Nanobody variants against an ArnR1-like winged helix-turn-helix domain

The target is the ArnR1-like winged helix-turn-helix domain-containing protein from the TACK group of archaea; the sequence shown may be only one domain of it. Domains of this fold often bind DNA. The binder is a nanobody, a single antibody domain of 120 residues. Both chains are numbered sequentially from the first residue shown, not by an antibody scheme.

Target sequence: MTQKRSRLEIYLDVLRAIRKGVNKPTRIMYKTNLSWKPLQEILESMTSQEIIKKIEVNKRKKYVITEKGLNVLRYFEEMMELINIEH

Starting binder sequence: EVQLAESGGGLVEPGGSLRLSCAASGRIFSIEFMGWGRQAPGKQRELVATISSAGIAVYVDSVKGRFTISRDNAKNTVYLQMNSLKPEDTAVYYCNALAQDRSGKYQISWGQGTQVTVSS

Predicted structure:
């Protein structure tokens, strides 16, 4: 059975990938199974809200999660009763 | 510490409407998200809706088109307008917030809950 992700699940998948160190846009696309335009919109939204921060290293753009972003992730996980045993 | 006070729950027939309110108080620097979760009997708590300080709203798919979340930043108050209510919406609805206190520390707070019952 294949289930499509909700928009919130997609947002959280992107944020979780960045939290785990997947910080290049092309790698985020692969990890989260997103095309470029939807991913760009998500990244721009998260950056404008200071949930993530865009940095540039050797002309390459990378994303890192902020302290705010960590707490936003915890907030949504707590609301969804996803008290996960992290591995 | 942030305190949350819910109101507006009650008993309503299927297809009816209710409006929930929740006011935040305490030593608050900013409130990044205010929202609503719910817990039906025998089930885990789930997200219903939340809204950012910039007005960006997020809904669980089961309530999209029926529920509308809004907030009044000046009053630190969030509202949930619930229309076209169904028996499966029956739950205790909990207000919640992600807030930053004056020391810069983030806190997640939950209210005591308000009962919503949808029954014919």
């Amino acid at each position: 059975m294949t289930q499509k992700r909700s928009r919130l699940e997609i947002y959280l998948d992107v944020l979780r990938a960045i939290r785990k160190g997947v910080n290049k846009p092309t790698r985020i696309m692969y990890k989260t199974n997103l095309s470029w335009k939807p991913l760009q919109e998500i990244l721009e939204s998260m950056t404008s809200q200071e949930i993530i921060k865009k940095i540039e290293v050797n002309k390459r753009k990378k994303y890192v999660i902020t302290e705010k972003g960590l707490n936003v992730l915890r907030y949504f996980e707590e609301m969804m009763e996803l008290i996960n045993i992290e591995h | 510490e942030v305190q949350l006070a819910e109101s507006g729950g009650g008993l309503v027939e299927p297809g009816g409407s209710l409006r929930l309110s929740c006011a935040a108080s305490g030593r608050i620097f900013s409130i990044e998200f205010m929202g609503w979760g719910r817990q039906a009997p025998g089930k885990q708590r789930e997200l219903v809706a939340t809204i950012s300080s910039a007005g960006i709203a997020v809904y669980v798919d089961s309530v999209k088109g029926r529920f509308t979340i809004s907030r009044d930043n000046a009053k630190n108050t969030v509202y949930l307008q619930m229309n076209s209510l169904k028996p499966e919406d029956t739950a205790v609805y909990y207000c919640n917030a992600l807030a930053q206190d004056r020391s810069g520390k983030y806190q997640i707070s939950w209210g005591q809950g308000t009962q919503v019952t949808v029954s014919s």

The structures and binding effects described here were all computed, and none was measured.

The modelled site was a helical surface centred on the target's Y75, with V72, F76 and M79 forming a greasy patch around it. Charged and polar residues, among them R7, K68, N71, R74 and E78, lay around that patch. In the starting design, the binder's F33, T50, N96, L98 and I108 all met Y75, while Y106 covered E67, K68 and N71. E32 formed a salt bridge with K68, and V58 touched L8. Each variant below was compared with the current lead, which at first was the starting design.

1. The first variant joined G35->M + I108->V, in CDR1 and CDR3. G35 had only brushed the target's Y75, while I108 had rested against R74, Y75 and E78. The pair was predicted to be harmful, and the lead stayed. M35 gained contact with Y75 and M79, but V108 kept only Y75, the binding pose moved, and T50 lost its hydrogen bond to Y75. A likely reason is that the long M35 side chain crowded its neighbours, though the shorter V108 may have contributed.

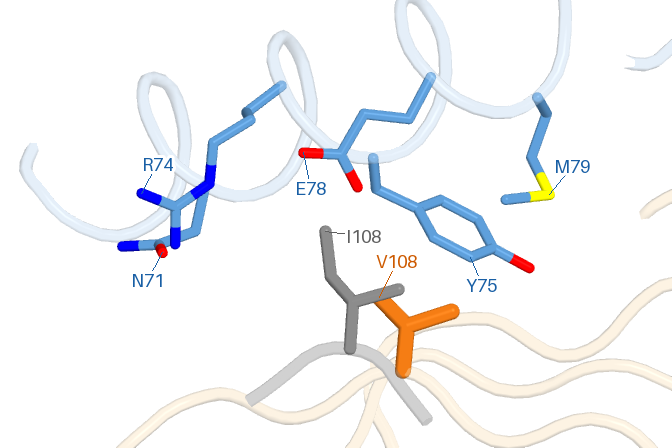
Close-up of I108->V near the target's R74, Y75 and E78, with the old side chain gray, the new one orange and the target's residues blue. Here and below, any dashes link polar atoms that lie close in one sampled model; the text follows the consensus of the predictions, so the two can differ.

2. Next came N96->D + Y106->T, both in CDR3. N96 had made a hydrogen bond to the target's Y75 and touched M79; Y106 had lain against E67, K68 and N71. This variant was expected to be a much weaker binder and was dropped. Its interface could not be modelled reliably, so no new contacts can be described. T106 lacks the aromatic ring of Y106, which may explain the loss, but the new charge at D96 is also a candidate.

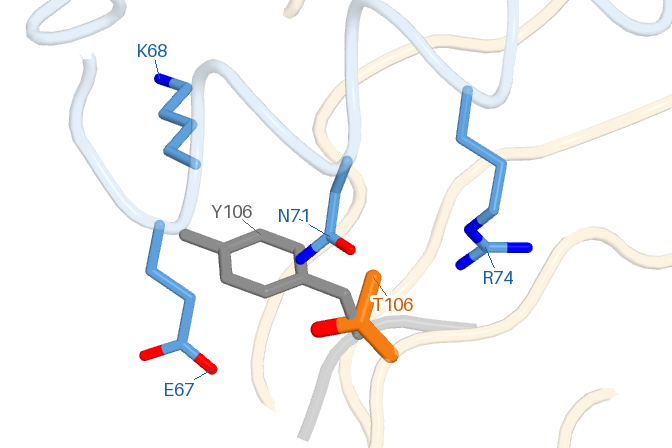
Close-up of Y106->T beside the target's E67, K68 and N71.

3. The third variant carried F33->I + G35->S in CDR1. F33 had sat against the target's V72, Y75 and F76, and G35 had only grazed Y75. Predicted affinity decreased, and the lead was kept. I33 still reached the same three residues and S35 gained a hydrogen bond to Y75, yet T50 lost both its hydrogen bond and its packing there. Perhaps the new polar contact merely took the place of an older one, while the aromatic ring of F33 was given up.

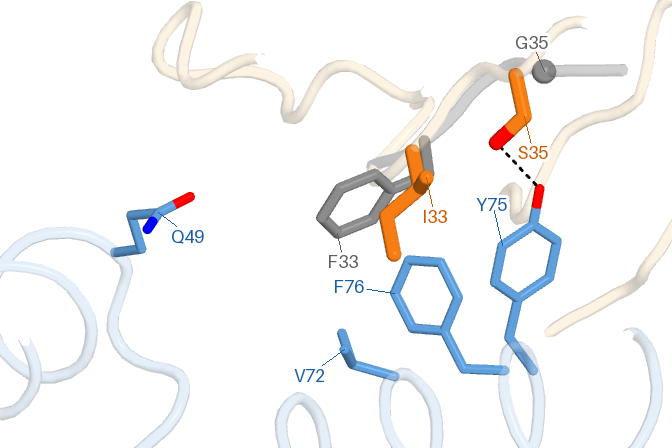
Close-up of F33->I and G35->S near the target's V72, Y75 and F76.

4. F33->L + Y106->N changed two aromatic residues together: F33 on the V72, Y75 and F76 patch, and Y106 over E67, K68 and N71. The variant was predicted to be severely harmful and was not adopted. The model gave no dependable placement of the binder, so the contacts themselves explain little. The loss of two aromatic rings is a reasonable suspicion, but the pair does not show which mattered more.

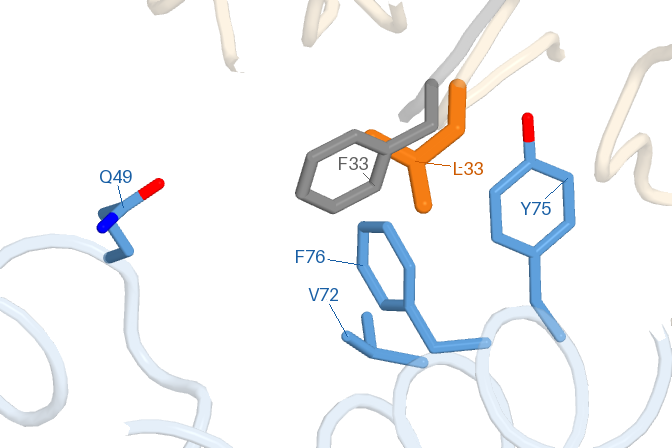
Close-up of F33->L near the target's V72, Y75 and F76.

5. E32->L + I56->L came next. E32, in CDR1, had formed a salt bridge with the target's K68, and I56, in CDR2, had just brushed Q49. Together they were predicted to be harmless, with affinity about level, so the lead was left unchanged. L32 still touched K68 without the salt bridge, and L56 made no lasting contact. The salt bridge may be worth little here, since charged pairs at a surface are also well served by water.

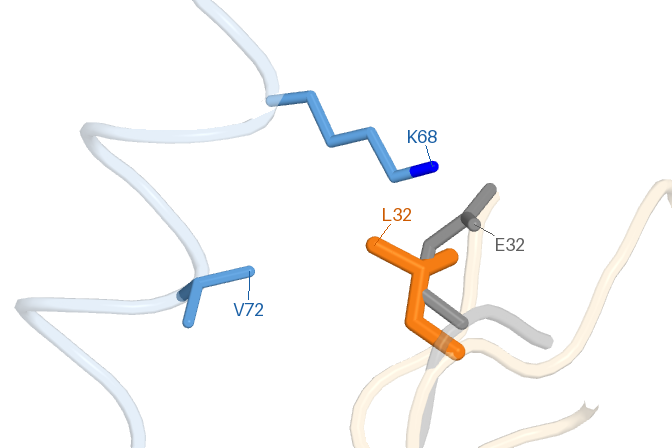
Close-up of E32->L beside the target's K68 and V72.

6. F33->I + L98->N paired the CDR1 phenylalanine with L98 of CDR3, which had rested on the target's N71, V72 and Y75. The variant was expected to hurt binding badly, and the lead stood. No trustworthy interface was modelled. F33->I had already appeared in a variant with a smaller predicted loss, so the polar N98 on a largely greasy surface is a fair suspect, although the partner mutations differed.

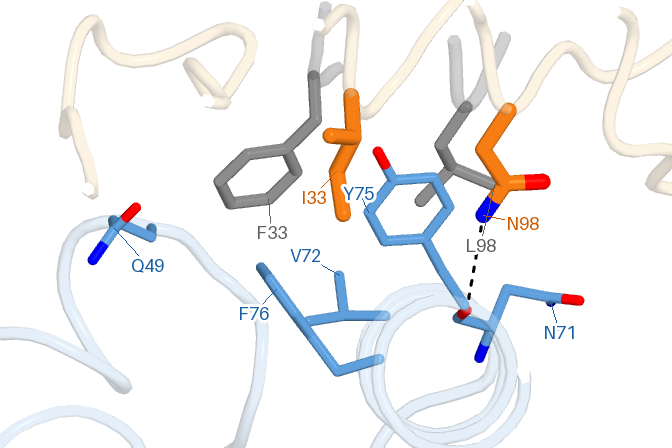
Close-up of F33->I and L98->N near the target's N71, V72, Y75 and F76.

7. A57->E + V58->I changed two neighbours in CDR2. A57 had no lasting contact, and V58 had touched only the target's L8. This variant was predicted to be helpful and became the current lead, so E57 and I58 were carried forward. The backbone of E57 made a hydrogen bond to R7, and I58 reached R7, L8 and F76. The pose shifted, A54 met Q49, and T50 gave up F76. The larger greasy side chain of I58 probably filled space better, but the two mutations were not separated.

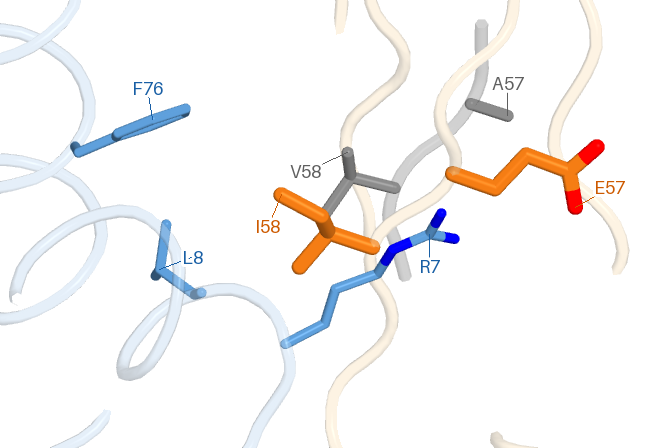
Close-up of A57->E and V58->I near the target's R7, L8 and F76.

8. F33->G + Y106->S was tried on the new lead, where F33 still covered the target's V72, Y75 and F76, and Y106 still covered E67, K68 and N71. Predicted affinity decreased sharply, and E57 and I58 remained in an otherwise unchanged lead. The modelled complex was too uncertain to read contacts from. Both replacements are very small, so lost contact area is the likely cause.

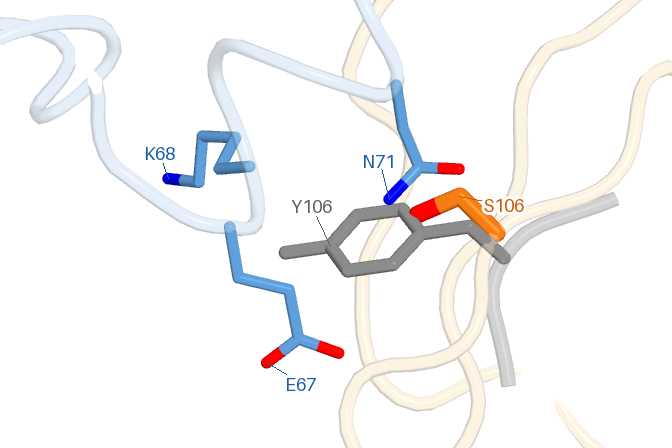
Close-up of Y106->S, laid onto the earlier design's pose, beside the target's E67, K68 and N71.

9. T50->Y + A97->I placed larger side chains in CDR2 and CDR3. T50 had made a hydrogen bond to the target's Y75 and packed against it, whereas A97 had scarcely met Y75. The variant was expected to be a far weaker binder and was set aside. Y50 touched Y75, F76 and M79, but its hydrogen bond was gone, E57 lost its backbone bond to R7, and I108 lost E78. The bulk of Y50 may have pushed neighbours away, though I97 could share the blame.

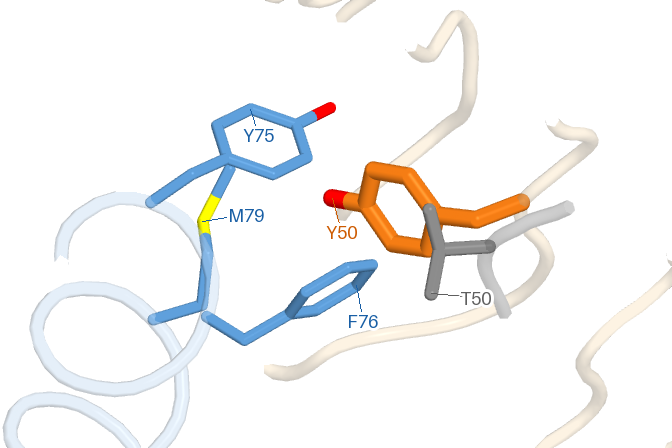
Close-up of T50->Y near the target's Y75, F76 and M79.

10. Y106->V + I108->L altered two CDR3 residues: Y106, over the target's E67, K68 and N71, and I108, against R74, Y75 and E78. The pair was predicted to be strongly harmful, and the lead did not change. Again the computed interface was too unsure to compare. V106 is greasy but has no aromatic ring, which may matter beside these polar residues; the part played by L108 is unclear.

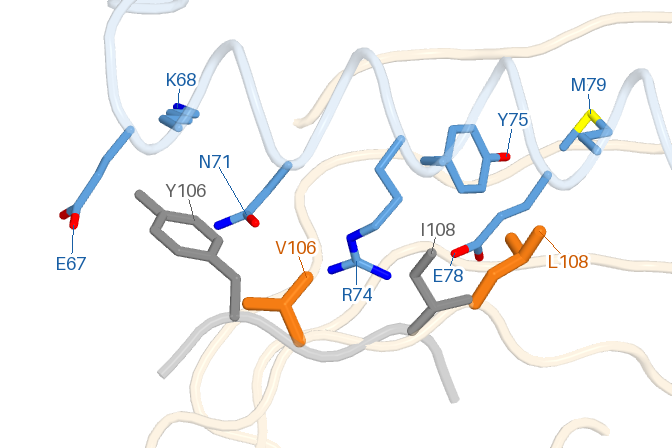
Close-up of Y106->V and I108->L near the target's E67, K68, N71, R74, Y75 and E78.

11. A54->G + I56->L returned to CDR2. In the lead, A54 touched the target's Q49 and I56 rested against Y11. The variant was expected to help and replaced the lead, so G54 and L56 joined E57 and I58. G54 had only slight contact with Q49, while L56 still met Y11. The contacts do not explain the gain; a better fit of the differently branched L56 is possible, as is an effect of G54.

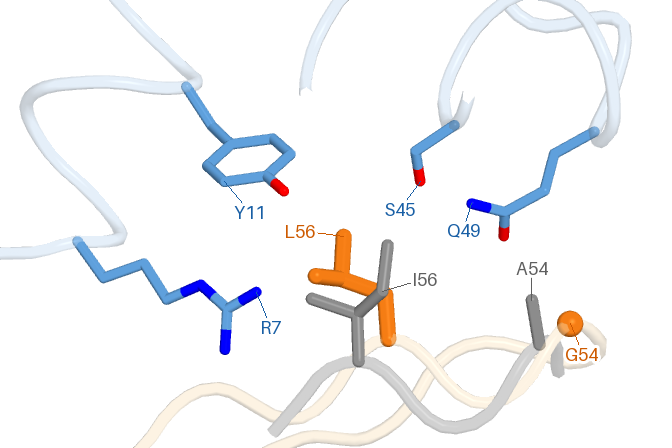
Close-up of A54->G and I56->L near the target's Y11 and Q49.

12. F33->W + I108->L kept a ring at 33 but enlarged it, and reshaped the side chain at 108. F33 had met the target's V72, Y75 and F76; I108 had met R74, Y75 and E78. The variant was predicted to be very harmful, and the lead held. W33 touched the same three residues, but L108 lost R74, I58 lost F76, and W110 lost its hydrogen bond to E78. The extra size of W33 may have disturbed a close fit, though L108 cannot be excluded.

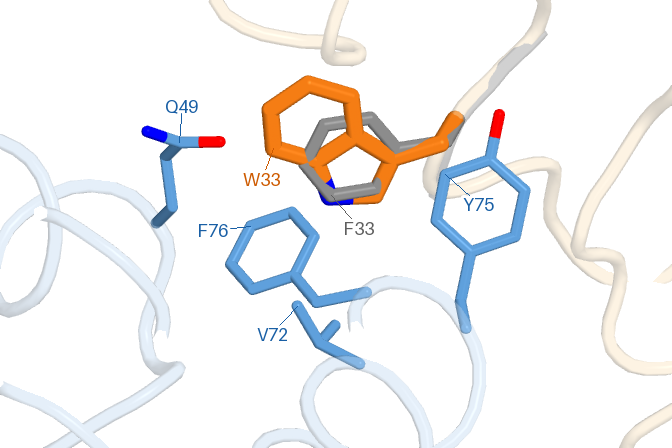
Close-up of F33->W near the target's V72, Y75 and F76.

13. N96->V + Q107->Y followed in CDR3. N96 had held its hydrogen bond to the target's Y75 and touched M79, while Q107 had only skimmed R74. Predicted affinity decreased greatly, and neither mutation was kept. V96 touched M79 alone, Y107 found no stable partner, and W110 lost its hydrogen bond to E78. V96 cannot offer a side-chain hydrogen bond, which probably counted against it.

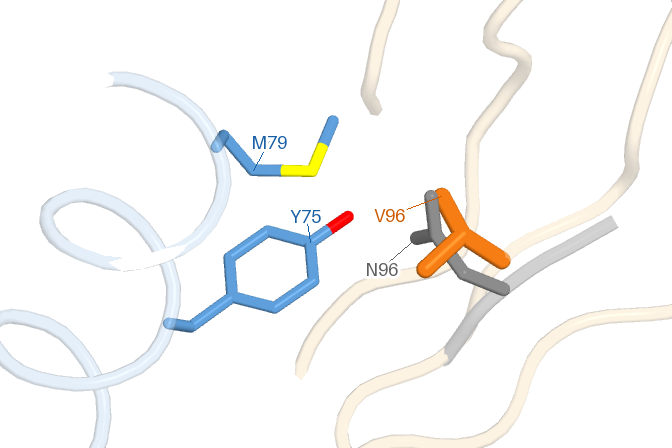
Close-up of N96->V near the target's Y75 and M79.

14. Q100->S + Q107->E changed two CDR3 residues with little role: Q100 had no settled contact, and Q107 only skimmed the target's R74. The variant was predicted to be neutral, and the lead was retained. S100 still met nothing, and E107 came no closer to R74. Opposite charges alone, without close contact, probably add little.

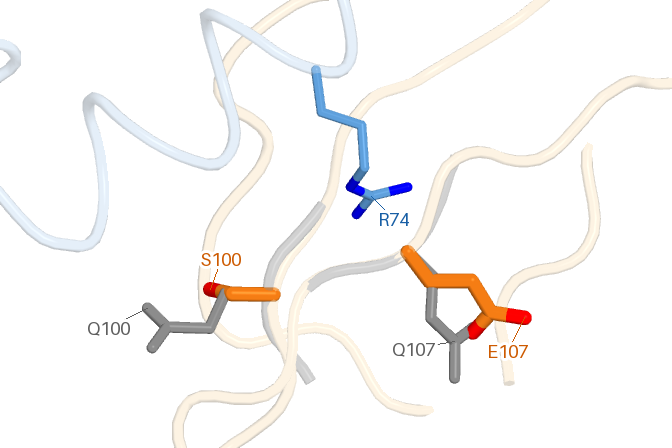
Close-up of Q100->S and Q107->E near the target's R74.

15. L56->W + I58->Y put two aromatic residues into CDR2. L56 had rested against the target's Y11, and I58 against L8 and F76. This was expected to hurt considerably, and the lead was unaffected. W56 left Y11 and barely reached F76, Y58 kept only L8, and S52 lost its hydrogen bond to Q49. The larger rings were probably too bulky for this part of the site.

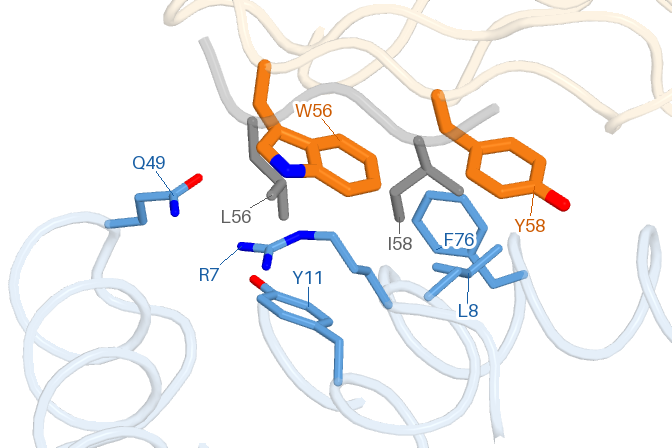
Close-up of L56->W and I58->Y near the target's L8, Y11, Q49 and F76.

16. I58->S + L98->I tested CDR2 and CDR3 together. I58 had covered the target's L8 and F76, and L98 had covered N71, V72 and Y75. The variant was predicted to be a much weaker binder and was rejected. S58 only grazed R7 and L8, I98 kept Y75 alone, the pose moved, and T50 lost its hydrogen bond to Y75. The small, polar S58 likely suited its greasy neighbours poorly, but I98 also lost contacts.

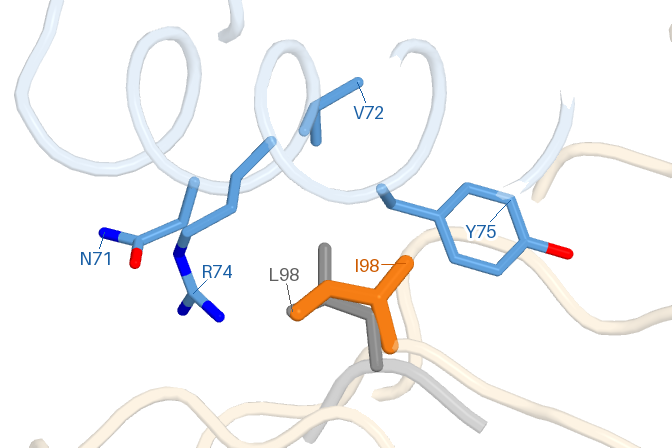
Close-up of L98->I near the target's N71, V72 and Y75.

17. L56->M + Y106->F made two conservative changes. L56 had touched the target's Y11, and Y106 had lain over E67, K68 and N71. Predicted affinity was practically unchanged, so the lead stayed. M56 still met Y11, F106 kept all three of its partners, and I58 gained Y11. F106 retains the ring and lacks only the hydroxyl, which therefore seems dispensable.

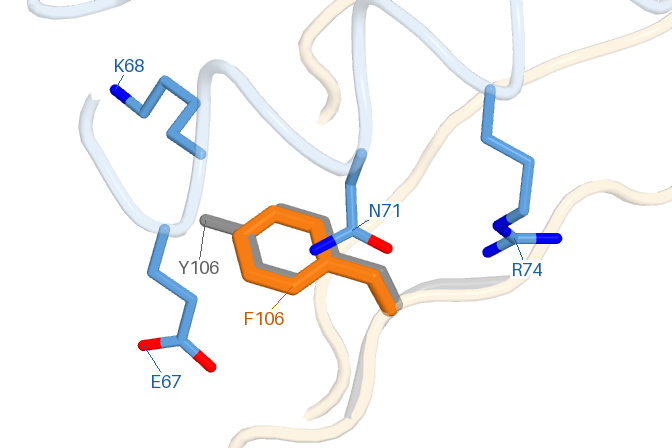
Close-up of Y106->F beside the target's E67, K68 and N71.

18. G35->V + L98->V altered G35, which had hardly met the target's Y75, and L98, which had packed on N71, V72 and Y75. The pair was predicted to be highly harmful, and the lead was preserved. The model did not settle on a credible interface. V98 is shorter than leucine and may reach less of the surface, while V35 adds bulk where there had been none.

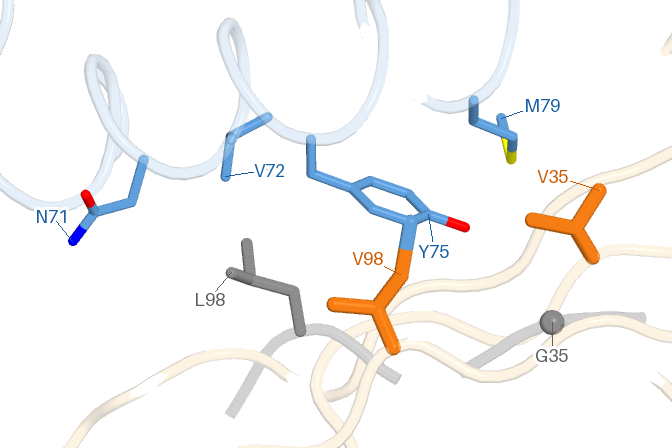
Close-up of G35->V and L98->V near the target's N71, V72, Y75 and M79.

19. F33->L + L98->I exchanged two greasy residues for others. F33 had covered the target's V72, Y75 and F76, and L98 had covered N71, V72 and Y75. The variant was expected to bind far more weakly, and the lead remained. No firm interface emerged from the modelling. Since both replacements are still greasy, side-chain shape probably matters here as well as greasiness.

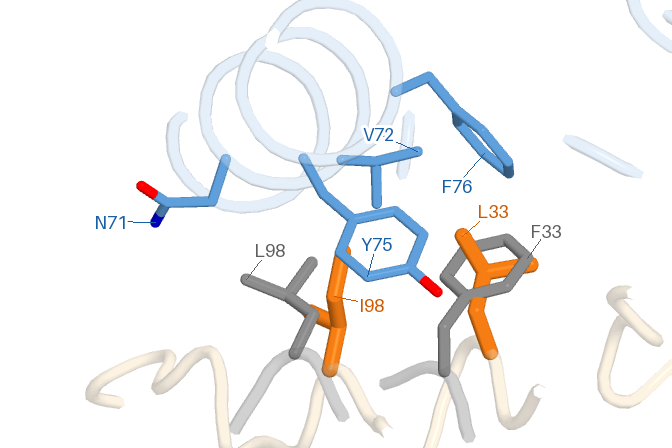
Close-up of F33->L and L98->I near the target's N71, V72, Y75 and F76.

The best design overall was therefore the lead set by variant 11, which carries A54->G, I56->L, A57->E and V58->I. It is predicted to be a far stronger binder than the starting design.

Final binder sequence: EVQLAESGGGLVEPGGSLRLSCAASGRIFSIEFMGWGRQAPGKQRELVATISSGGLEIYVDSVKGRFTISRDNAKNTVYLQMNSLKPEDTAVYYCNALAQDRSGKYQISWGQGTQVTVSS

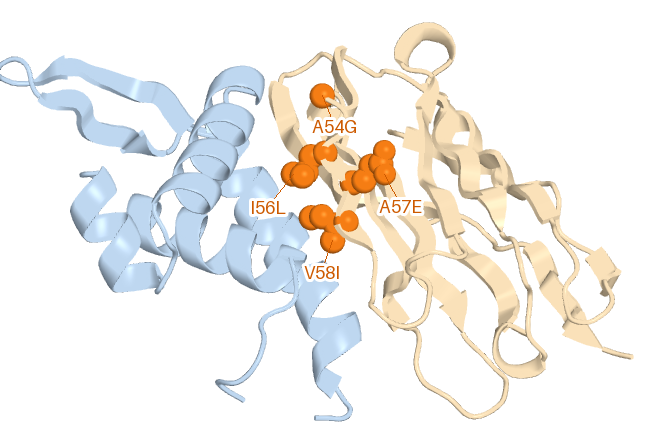
The whole final complex, with the target pale blue, the binder pale orange and the side chains that differ from the start shown as orange spheres.

What this target appears to want is a close-fitting, mostly greasy surface around its Y75. The predictions favor F at 33, against V72, Y75 and F76: I, L, G and W all came out worse there, though always with a second mutation. They favor L at 98, where N, I and V fared badly, and I at 108, where V and L did, with the same caution. At 106 they favor an aromatic ring over E67, K68 and N71, since F was tolerated while T, N, S and V appeared only in much weaker variants.

Near Y75, the predictions favor keeping the small, polar T50 and N96, each with its hydrogen bond, and leaving G35 alone. In CDR2, a medium-sized greasy side chain seems to suit position 58, beside L8 and F76, and position 56, beside Y11. I at 58 arrived together with E57, and L at 56 together with G54, so the credit within each pair remains open. Large rings at 56 and 58 are best avoided, as is a small polar residue at 58. Positions 32, 100 and 107 look more forgiving, although Y107 was seen only in a failing pair. For this target, the predictions favor good fit at the centre over added bulk or extra charge at the edge.